# Binder variants against a pili assembly chaperone N-terminal domain-containing protein

The target is the pili assembly chaperone N-terminal domain-containing protein from Acinetobacter.

Target sequence: MKKIIAFLVSSLCYASASYAGVSIDPVQMYINSQAKQRTTTLTLESTDETEAKIFEIKAFKWTQQGNGENVLVPDDTLILNPKNFILQPNGKQTIRVGFNRPLESVLTGNQEGAWRILVEEIPQAVKETSVNFLLSFNLPLFVGKQEDTNVKFNIENNRLVAQNQANSHVQINNLKIVDANKKEVFKADTMAYLLAKMNYSYELNGTKIADPKKYTVQFFTDKNDNMVELKFSD

Starting minibinder sequence: MADDYDLHVEVRNDETGELVVDRDLTIDTSEIDIPPDDPLPKGTYQIRLLVFNLPPGKPKPVDFKPRDPIAD

A model of the two together, with the target as the first chain:
Amino acid sequence: MKKIIAFLVSSLCYASASYAGVSIDPVQMYINSQAKQRTTTLTLESTDETEAKIFEIKAFKWTQQGNGENVLVPDDTLILNPKNFILQPNGKQTIRVGFNRPLESVLTGNQEGAWRILVEEIPQAVKETSVNFLLSFNLPLFVGKQEDTNVKFNIENNRLVAQNQANSHVQINNLKIVDANKKEVFKADTMAYLLAKMNYSYELNGTKIADPKKYTVQFFTDKNDNMVELKFSD
Amino acid sequence: MADDYDLHVEVRNDETGELVVDRDLTIDTSEIDIPPDDPLPKGTYQIRLLVFNLPPGKPKPVDFKPRDPIAD
């Protein structure tokens, strides 16, 4: 008997409107402090017609070190309801996420707080010579007031450093550096989150930016539909 | 469209508890083959796909249908 020795990870975007697995909405959660909101919801919907799935939900307080490295600490003050559930075939589960106390007691000053919500599928019975595929989602929860994108870029120690000047996060994706002729000289490999007032450092992978003033940083964010173009700051 | 998704992939042998794959990937919505360096021995395996950074947009279905990586 012949078996395929490769395994395939198929991540299907919205265009896939895909035929198996789990649909999740939203992919970033918000609790708006200006609306006196204390909770939000996350919805999972099975797009698999045959098998039930068991999930467990956990929360982590999310902070960053000076270079953008993420720090997750388990947080039992965030209310999750339910904390575990069975998602039936073609079924739907809504999870309530939030606080049972005023947000002023949760947040530091005017700065947005961040959490990660881990939605983790729990293994079920396993058959010999089989593969059991499990899905997990590690999704951001932002609590507070959202501000417009306010990021500055510099070259420091042969790294591209982004500085978030806002009191709320920004997700930067599809970041590029272009020269005066709009030719790409660098493209970041991954997206980056910058939490409120935090910095993130990109490896330039050998790209050299001798005179930053001749270059432009281009990127997209979770806050704007249009590409952002910025010169390097002084 | 040209948005990237960040995944963490774990492949664990259920019989031994060994993690045989433990790595981060960035994908752009196309199918990705992630062959192990060597074929996996016959057995029972658990593949965990952790989706941890997603591009903006709503709703965001995430469907995975990986192929069976087990050798004969």
């Amino acid at each position: 008997m012949k078996k395929i020795i490769a395994f395939l990870v198929s991540s299907l975007c919205y265009a896939s409107a895909s035929y198996a697995g789990v649909s999740i909405d939203p992919v970033q959660m918000y609790i708006n402090s200006q609306a006196k909101q204390r909770t939000t919801t996350l919805t999972l919907e099975s797009t698999d017609e045959t098998e039930a799935k068991i999930f467990e939900i956990k929360a982590f307080k999310w902070t960053q070190q000076g270079n953008g490295e993420n720090v997750l600490v388990p947080d039992d003050t965030l209310i999750l309801n339910p904390k575990n559930f069975i998602l039936q075939p073609n079924g739907k589960q809504t999870i309530r996420v939030g606080f049972n106390r005023p947000l002023e007691s949760v947040l530091t000053g005017n700065q947005e707080g961040a959490w990660r919500i881990l939605v983790e599928e729990i293994p079920q019975a396993v058959k010999e010579t089989s593969v059991n595929f499990l899905l997990s989602f590690n999704l951001p929860l932002f609590v507070g007031k959202q501000e417009d994108t306010n990021v500055k870029f510099n070259i420091e120690n042969n790294r591209l450093v982004a500085q978030n000047q806002a009191n709320s996060h920004v997700q930067i994706n599809n970041l590029k550096i272009v020269d005066a002729n709009k030719k790409e000289v660098f493209k970041a490999d991954t997206m980056a989150y910058l939490l409120a007032k935090m910095n993130y450092s990109y490896e330039l992978n050998g790209t050299k930016i001798a005179d930053p003033k001749k270059y432009t940083v281009q990127f997209f964010t979770d806050k704007n539909d249009n590409m952002v173009e910025l010169k390097f700051s002084d | 469209m040209a948005d990237d998704y960040d995944l963490h992939v774990e492949v664990r042998n259920d019989e031994t508890g060994e993690l045989v794959v433990d790595r981060d990937l960035t994908i752009d919505t196309s199918e990705i083959d992630i062959p192990p360096d060597d074929p996996l021995p016959k057995g029972t395996y658990q593949i965990r796909l952790l989706v941890f950074n997603l591009p903006p947009g709503k709703p965001k279905p995430v469907d995975f249908k990986p192929r069976d990586p087990i050798a004969d």

All structures here are computer models, and all effects on binding are predicted from them rather than measured.

## Binder loops and tail

Relative to the starting sequence, which is the first working design, D72->A is predicted to leave association with the target unchanged. The binder's last residue makes no steady target contact as either aspartate or alanine, so its charge appears to contribute little here. The pose shifts and binder Q46 leaves target P123. The edit is not kept.

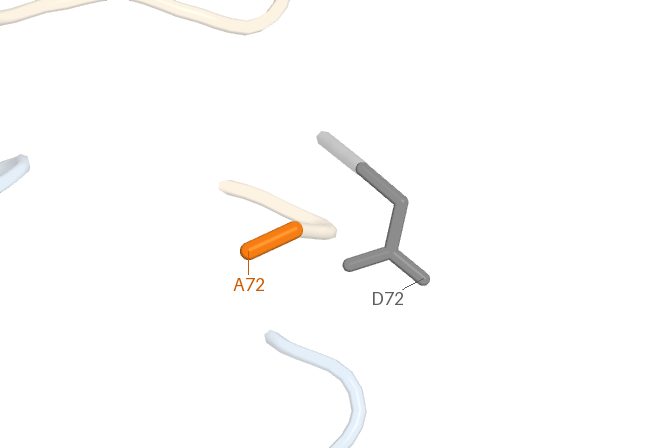
D72->A, with the old binder laid onto the new pose and no target residue close enough to draw; close-ups show the old side chain in gray, the new one in orange and target residues in blue. These views use one predicted model apiece and draw its polar contacts as dashes; the discussion ignores those that don't recur across predictions.

The loop edit P56->V matches the working design in predicted binding. Proline rests against target D222. Valine keeps that contact, reaches target Q28 and Q171, and forms a backbone hydrogen bond to Q171, while binder F52 settles against target R116. These added contacts bring no evident advantage, and proline stays.

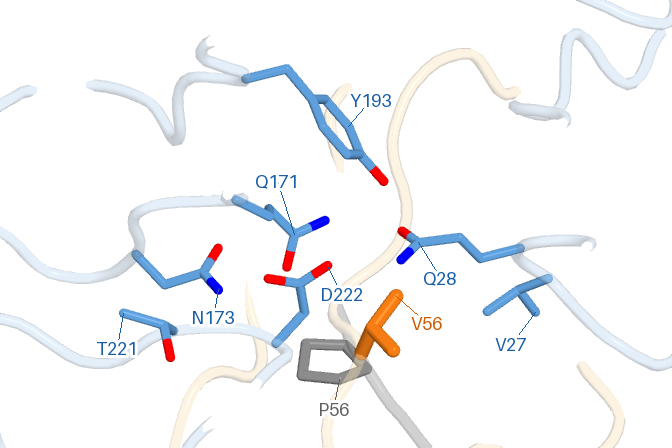
P56->V among target V27, Q28, Q171, N173 and D222.

In the modelled complex, the P56->G/F64->I variant binds about as favorably as the working design. The pose shifts, and glycine exchanges packing on target D222 for a backbone hydrogen bond to target Q171. In the binder's fifth strand, isoleucine loses target V9, keeps L135, and gains F137 and a backbone pairing with V22. Gains and losses may offset each other; neither edit is carried forward.

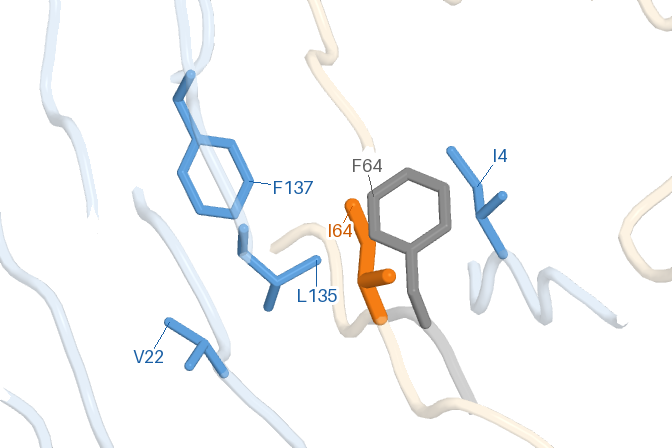
F64->I with target I4, V22, L135 and F137, the old binder laid onto the new pose.

Compared with the working design, P35->F is not expected to alter the association. Although the pose shifts, this binder loop position has no lasting contact with the target before or after the edit. An aromatic ring generally needs a surface to lie against, and this one seems to find none. P35 is retained.

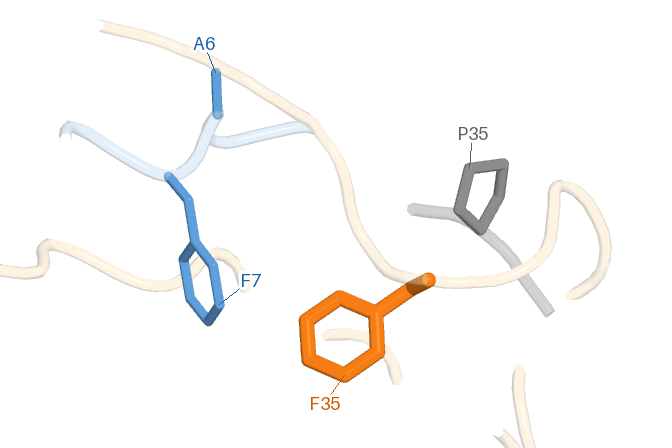
P35->F near target A6 and F7.

## The binder's strands

The pair D4->K/L54->M outperforms the working design in predicted binding and replaces it. Near the end of the binder's fourth strand, methionine preserves leucine's packing on target V27 and backbone hydrogen bond to Q171, and also reaches target L139. Its longer, flexible side chain may suit this hydrophobic patch. In the first strand, binder D4 only grazes target N174, D189 and M191, and its replacement lies near target K187, a like charge that offers no obvious benefit. The pose also shifts, and the gain cannot be assigned to either edit alone.

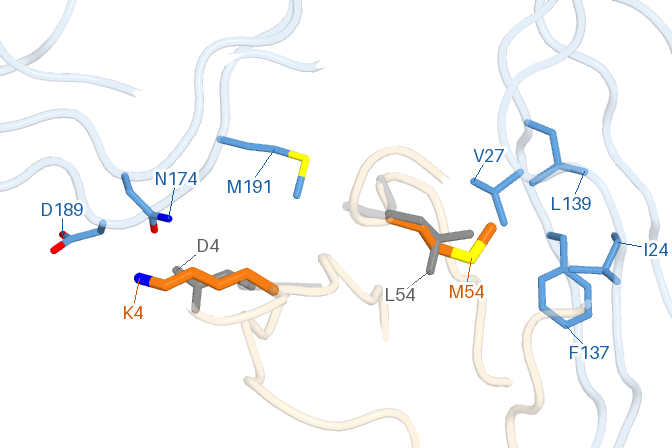
L54->M and D4->K with target V27, F137, L139, N174, D189 and M191.

When modelled with the target, the L49->V/F64->H variant binds far less favorably than the working design and is dropped. Binder L49 and F64 both lie against target L135 beforehand, and the L49 backbone pairs with target L134 and S136. The variant cannot be placed reliably, so its contacts are unknown. Shortening one side chain while making the other more polar may undermine a shared hydrophobic cluster.

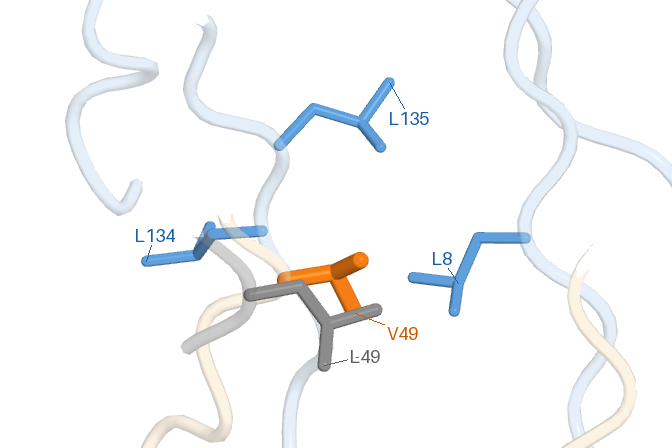
L49->V with target L8, L134 and L135.

Relative to the working design, I47->V/P55->F strengthens the predicted association, and both fourth-strand edits are carried forward. Valine maintains the backbone pairing with target N132 and L134 and the packing on F133, but no longer reaches V131. At binder position 55, proline only brushes target V27 and M191, whereas phenylalanine lies against N173 and M191. The ring's broader surface is a plausible source of the gain, though no variant separates the two edits.

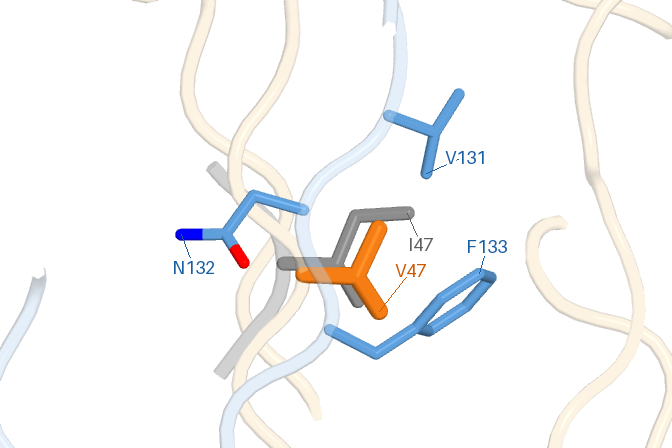
I47->V beside target V131, N132 and F133.

The single edit D68->L is predicted to outperform the working design and is adopted. Aspartate at this fifth-strand position scarcely meets target V131 and F133. Leucine packs against both and pairs its backbone with target A17, suggesting that this nonpolar surface prefers a hydrocarbon side chain to a carboxylate, which is costly to remove from water. Binder P66 also gains packing and a backbone bond with target Y19, and binder P39 meets target Y14. The improvement comes despite a lost salt bridge between binder R48 and target E120.

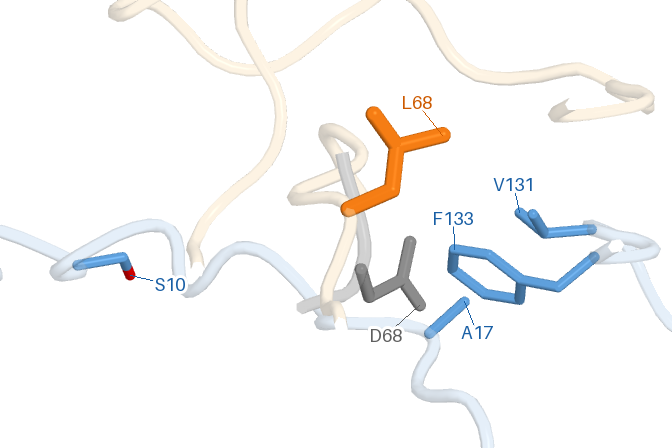
D68->L with target S10, A17, V131 and F133.

## Around the loop joining the fourth and fifth strands

In the computed complex, the N53->L variant binds less favorably than the working design, so asparagine stays. Binder N53 hydrogen-bonds to target R116 and rests on M191; leucine gives up both for target V27. Its neighbors change too: binder F52 loses its backbone bond to R116, and binder M54 moves from V27 to M191. A leucine side chain cannot accept a hydrogen bond from arginine, and the loss of this polar arrangement probably accounts for the decline.

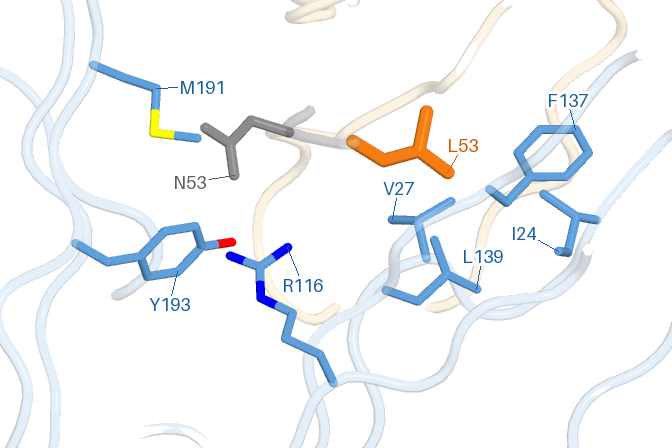
N53->L among target V27, R116, L139, M191 and Y193.

Against the working design, P59->M/R67->Q makes no clear difference to the predicted association and is not retained. The loop proline skims target P26, V27 and Q28, while methionine extends onto the hydrophobic I24, V27 and F137. Binder R67 lies against target S18, but glutamine only grazes A17. Binder V62 and F64 also lose their backbone bonds to target I24 and V22, and binder K58 its salt bridge to target D225. The new packing may compensate for those losses.

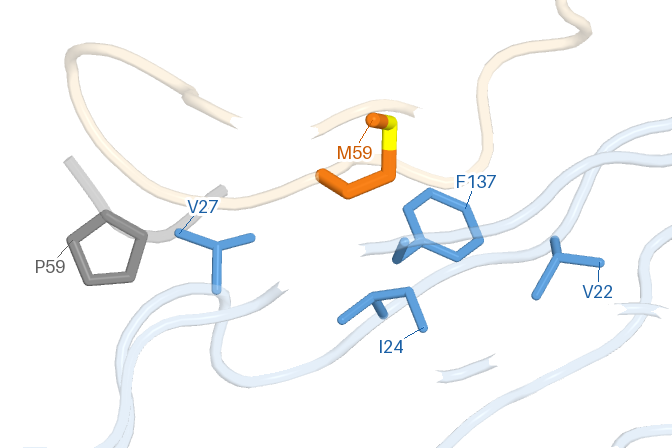
P59->M with target V22, I24, V27 and F137, the old binder laid onto the new pose.

The combination N53->D/V62->G underperforms the working design in predicted binding and is set aside. Aspartate turns the hydrogen bond to target R116 into a salt bridge, keeps M191 and adds Y193, which looks favorable. Glycine, however, loses valine's backbone pairing with target I24, and binder F64 loses its pairing with target V22. Glycine is a poor strand former and may loosen the fifth strand. Yet the preceding variant loses the same bonds at no net cost, so the contacts do not settle which edit is responsible.

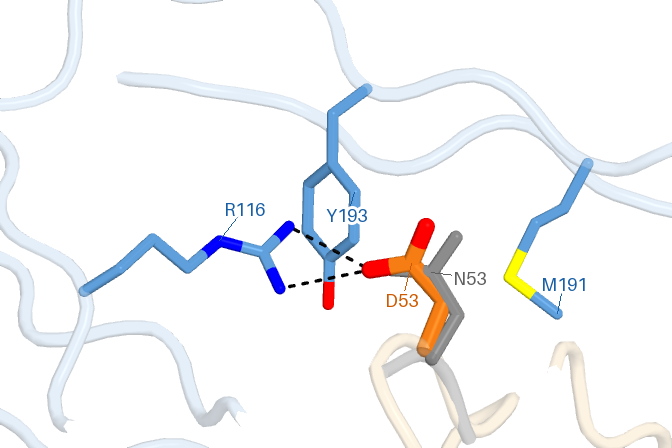
N53->D with target R116, M191 and Y193.

## Side chains along the fourth strand

Modelled in the complex, the L49->F/D72->E variant binds about as well as the working design. Phenylalanine preserves the backbone bonds to target L134 and S136 and the contact with L135, and adds F133, so the site appears to have room for a larger hydrophobic residue. At the binder's tail, D72 now rests on target C13 and Y14, which glutamate touches only lightly. Binder L68 also loses target V131. Neither edit is kept.

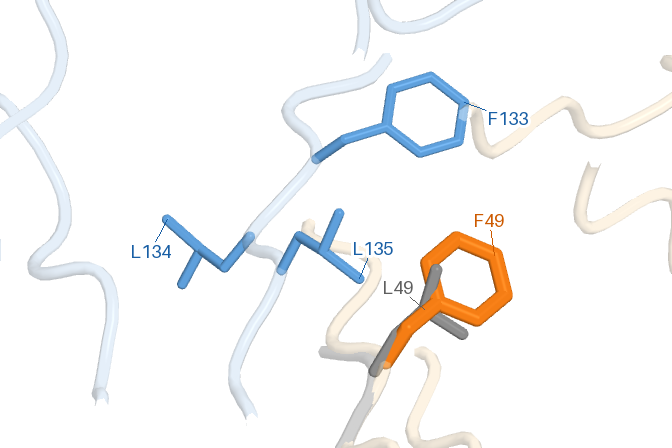
L49->F beside target F133, L134 and L135.

Relative to the working design, Y45->R greatly weakens the predicted association and is rejected. At the start of the binder's fourth strand, tyrosine pairs its backbone with target S130 and N132; arginine holds only the bond to N132. Farther away, binder M1, P39 and L50 lose packing, although binder R48 regains its salt bridge to target E120. Tyrosine may help hold the strand's end in shape for pairing, but the contacts only partly explain so large a drop.

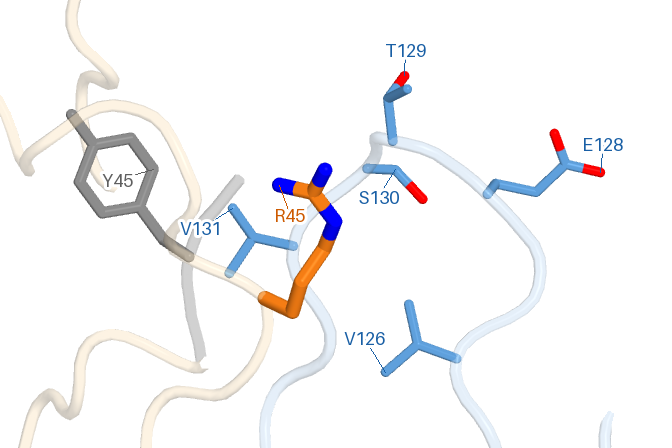
Y45->R with target V126, E128, T129, S130 and V131.

The edit M54->Q stands level with the working design in predicted binding, and methionine remains. Glutamine, similar in length but polar, keeps the packing on target V27 and the backbone bond to Q171, while losing the contact that methionine now makes with target F137. That contact seems dispensable, and the position evidently tolerates an amide.

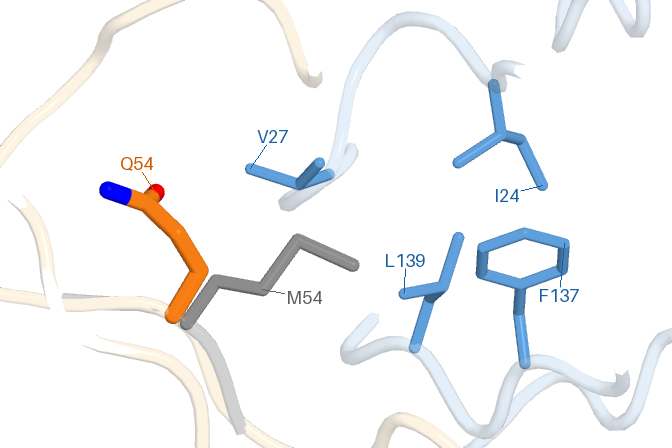
M54->Q among target I24, V27, F137 and L139.

In the models, the L49->R/P61->Y variant binds far less favorably than the working design and is discarded. Beforehand, binder L49 sits against target L135 in the middle of the paired strand, and binder P61 rests on target D25 from a loop. No dependable pose emerges afterward. A charge on the hydrophobic face of the strand is a likely cause, consistent with the tolerance of phenylalanine there, but a contribution from the loop edit cannot be excluded.

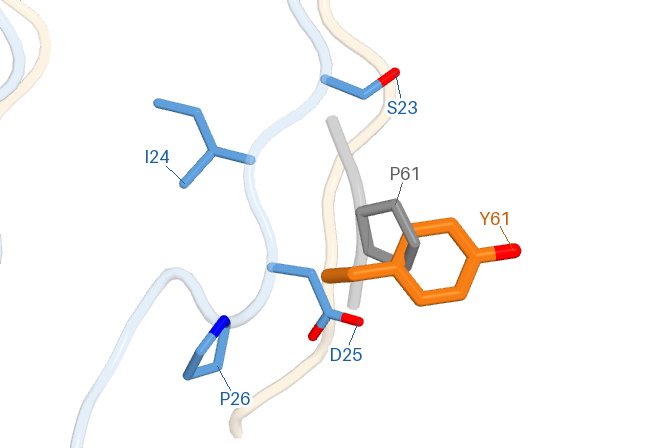
P61->Y near target S23, I24, D25 and P26.

## The fifth strand and an outlying loop

Compared with the working design, D63->Y leaves the computed association essentially unchanged. Aspartate contacts target S23; tyrosine adds packing on target G21 and T47, with hydrogen bonds to T47 and the A20 backbone. Meanwhile, binder F55 loses target M191 and binder K58 loses its salt bridge to target D225. The local gains may be cancelled by such changes elsewhere, and the edit is not adopted.

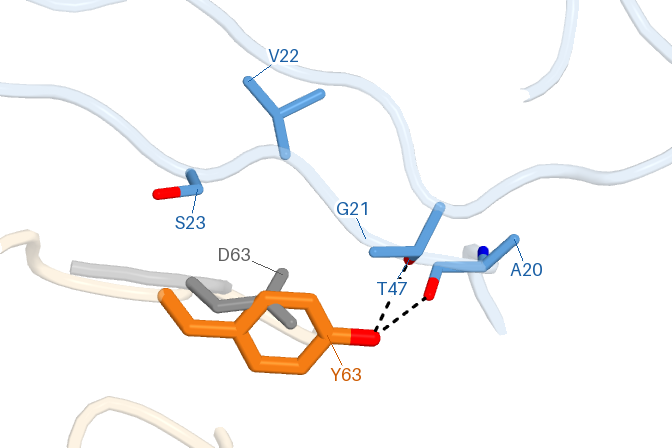
D63->Y with target A20, G21, V22, S23 and T47.

The pair N53->L/P66->V falls far below the working design in predicted binding and is not kept. Leucine again abandons target R116 and M191, this time for V27 and L139. Valine keeps proline's contact with target F133 but loses both packing and backbone pairing with Y19. Because N53->L alone costs less, P66->V appears to add to the damage in this background, perhaps because proline's rigid ring helps shape the fifth strand.

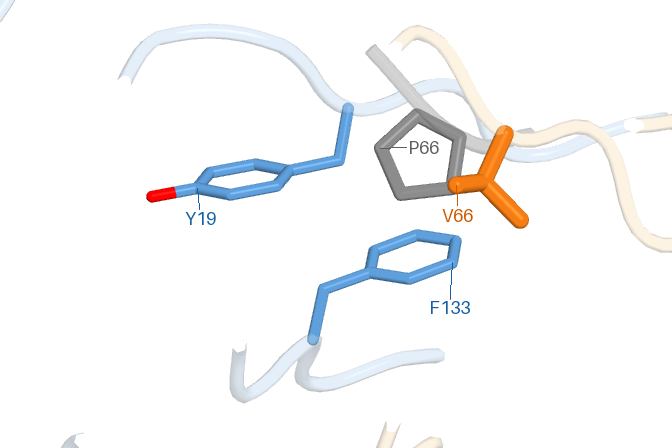
P66->V with target Y19 and F133.

In the predicted complex, the D14->I variant binds about as favorably as the working design, which stays as it is. The loop aspartate has no steady partner, whereas isoleucine finds a hydrophobic one in target V126. Binder P39 loses target Y14, and binder P66 loses its packing and backbone bond with target Y19. Since those losses are tolerated here, separation from Y19 is unlikely to explain the effect of P66->V by itself.

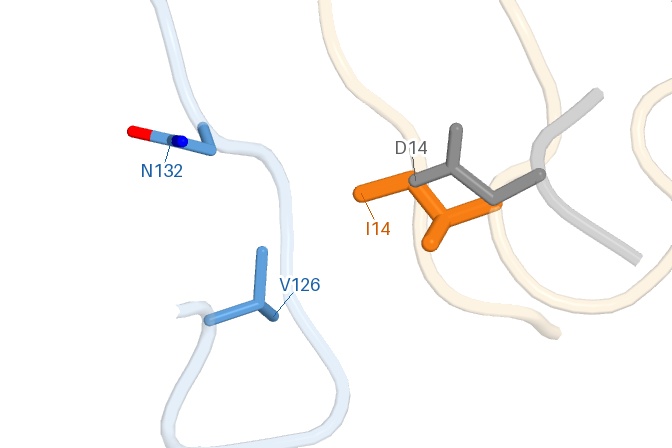
D14->I near target V126 and N132.

## The whole interface

The best design of the series carries D4->K/I47->V/L54->M/P55->F/D68->L. It is predicted to bind far more favorably than the starting design, and its interface is modelled with confidence.

Final minibinder sequence: MADKYDLHVEVRNDETGELVVDRDLTIDTSEIDIPPDDPLPKGTYQVRLLVFNMFPGKPKPVDFKPRLPIAD

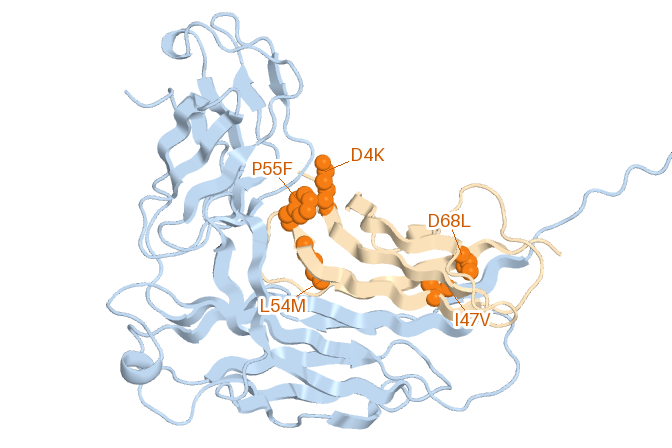
The whole final complex, with the target in pale blue, the binder in pale orange and side chains that differ from the start as orange spheres.

The predictions favor a binder that pairs two strands with the target. Binder Y45, V47, L49 and V51 form backbone hydrogen bonds along target S130 to N138, while binder V62, F64, P66, L68 and I70 pair with the target stretch from I24 back to A15. Hydrophobic side chains from these strands cover target V131, F133, L135 and F137.

On the binder, the clearest preference is for leucine over aspartate at 68. The models also favor tyrosine at 45, a sizeable hydrophobic residue at 49 and probably 64, and proline at 66. Asparagine at 53 supplies a polar partner for target R116. Position 54 accepts methionine or glutamine, and phenylalanine at 55 is supported as part of a paired edit.

The predictions argue against arginine at binder position 45 and leucine at 53. On the less direct evidence of paired edits, they also discourage a smaller or charged residue at 49, histidine at 64, and aspartate at 53 combined with glycine at 62. Extra contacts from the binder's loops bring no clear predicted gain, so the models favor preserving the paired strands and fitting their side chains to the target's hydrophobic surface.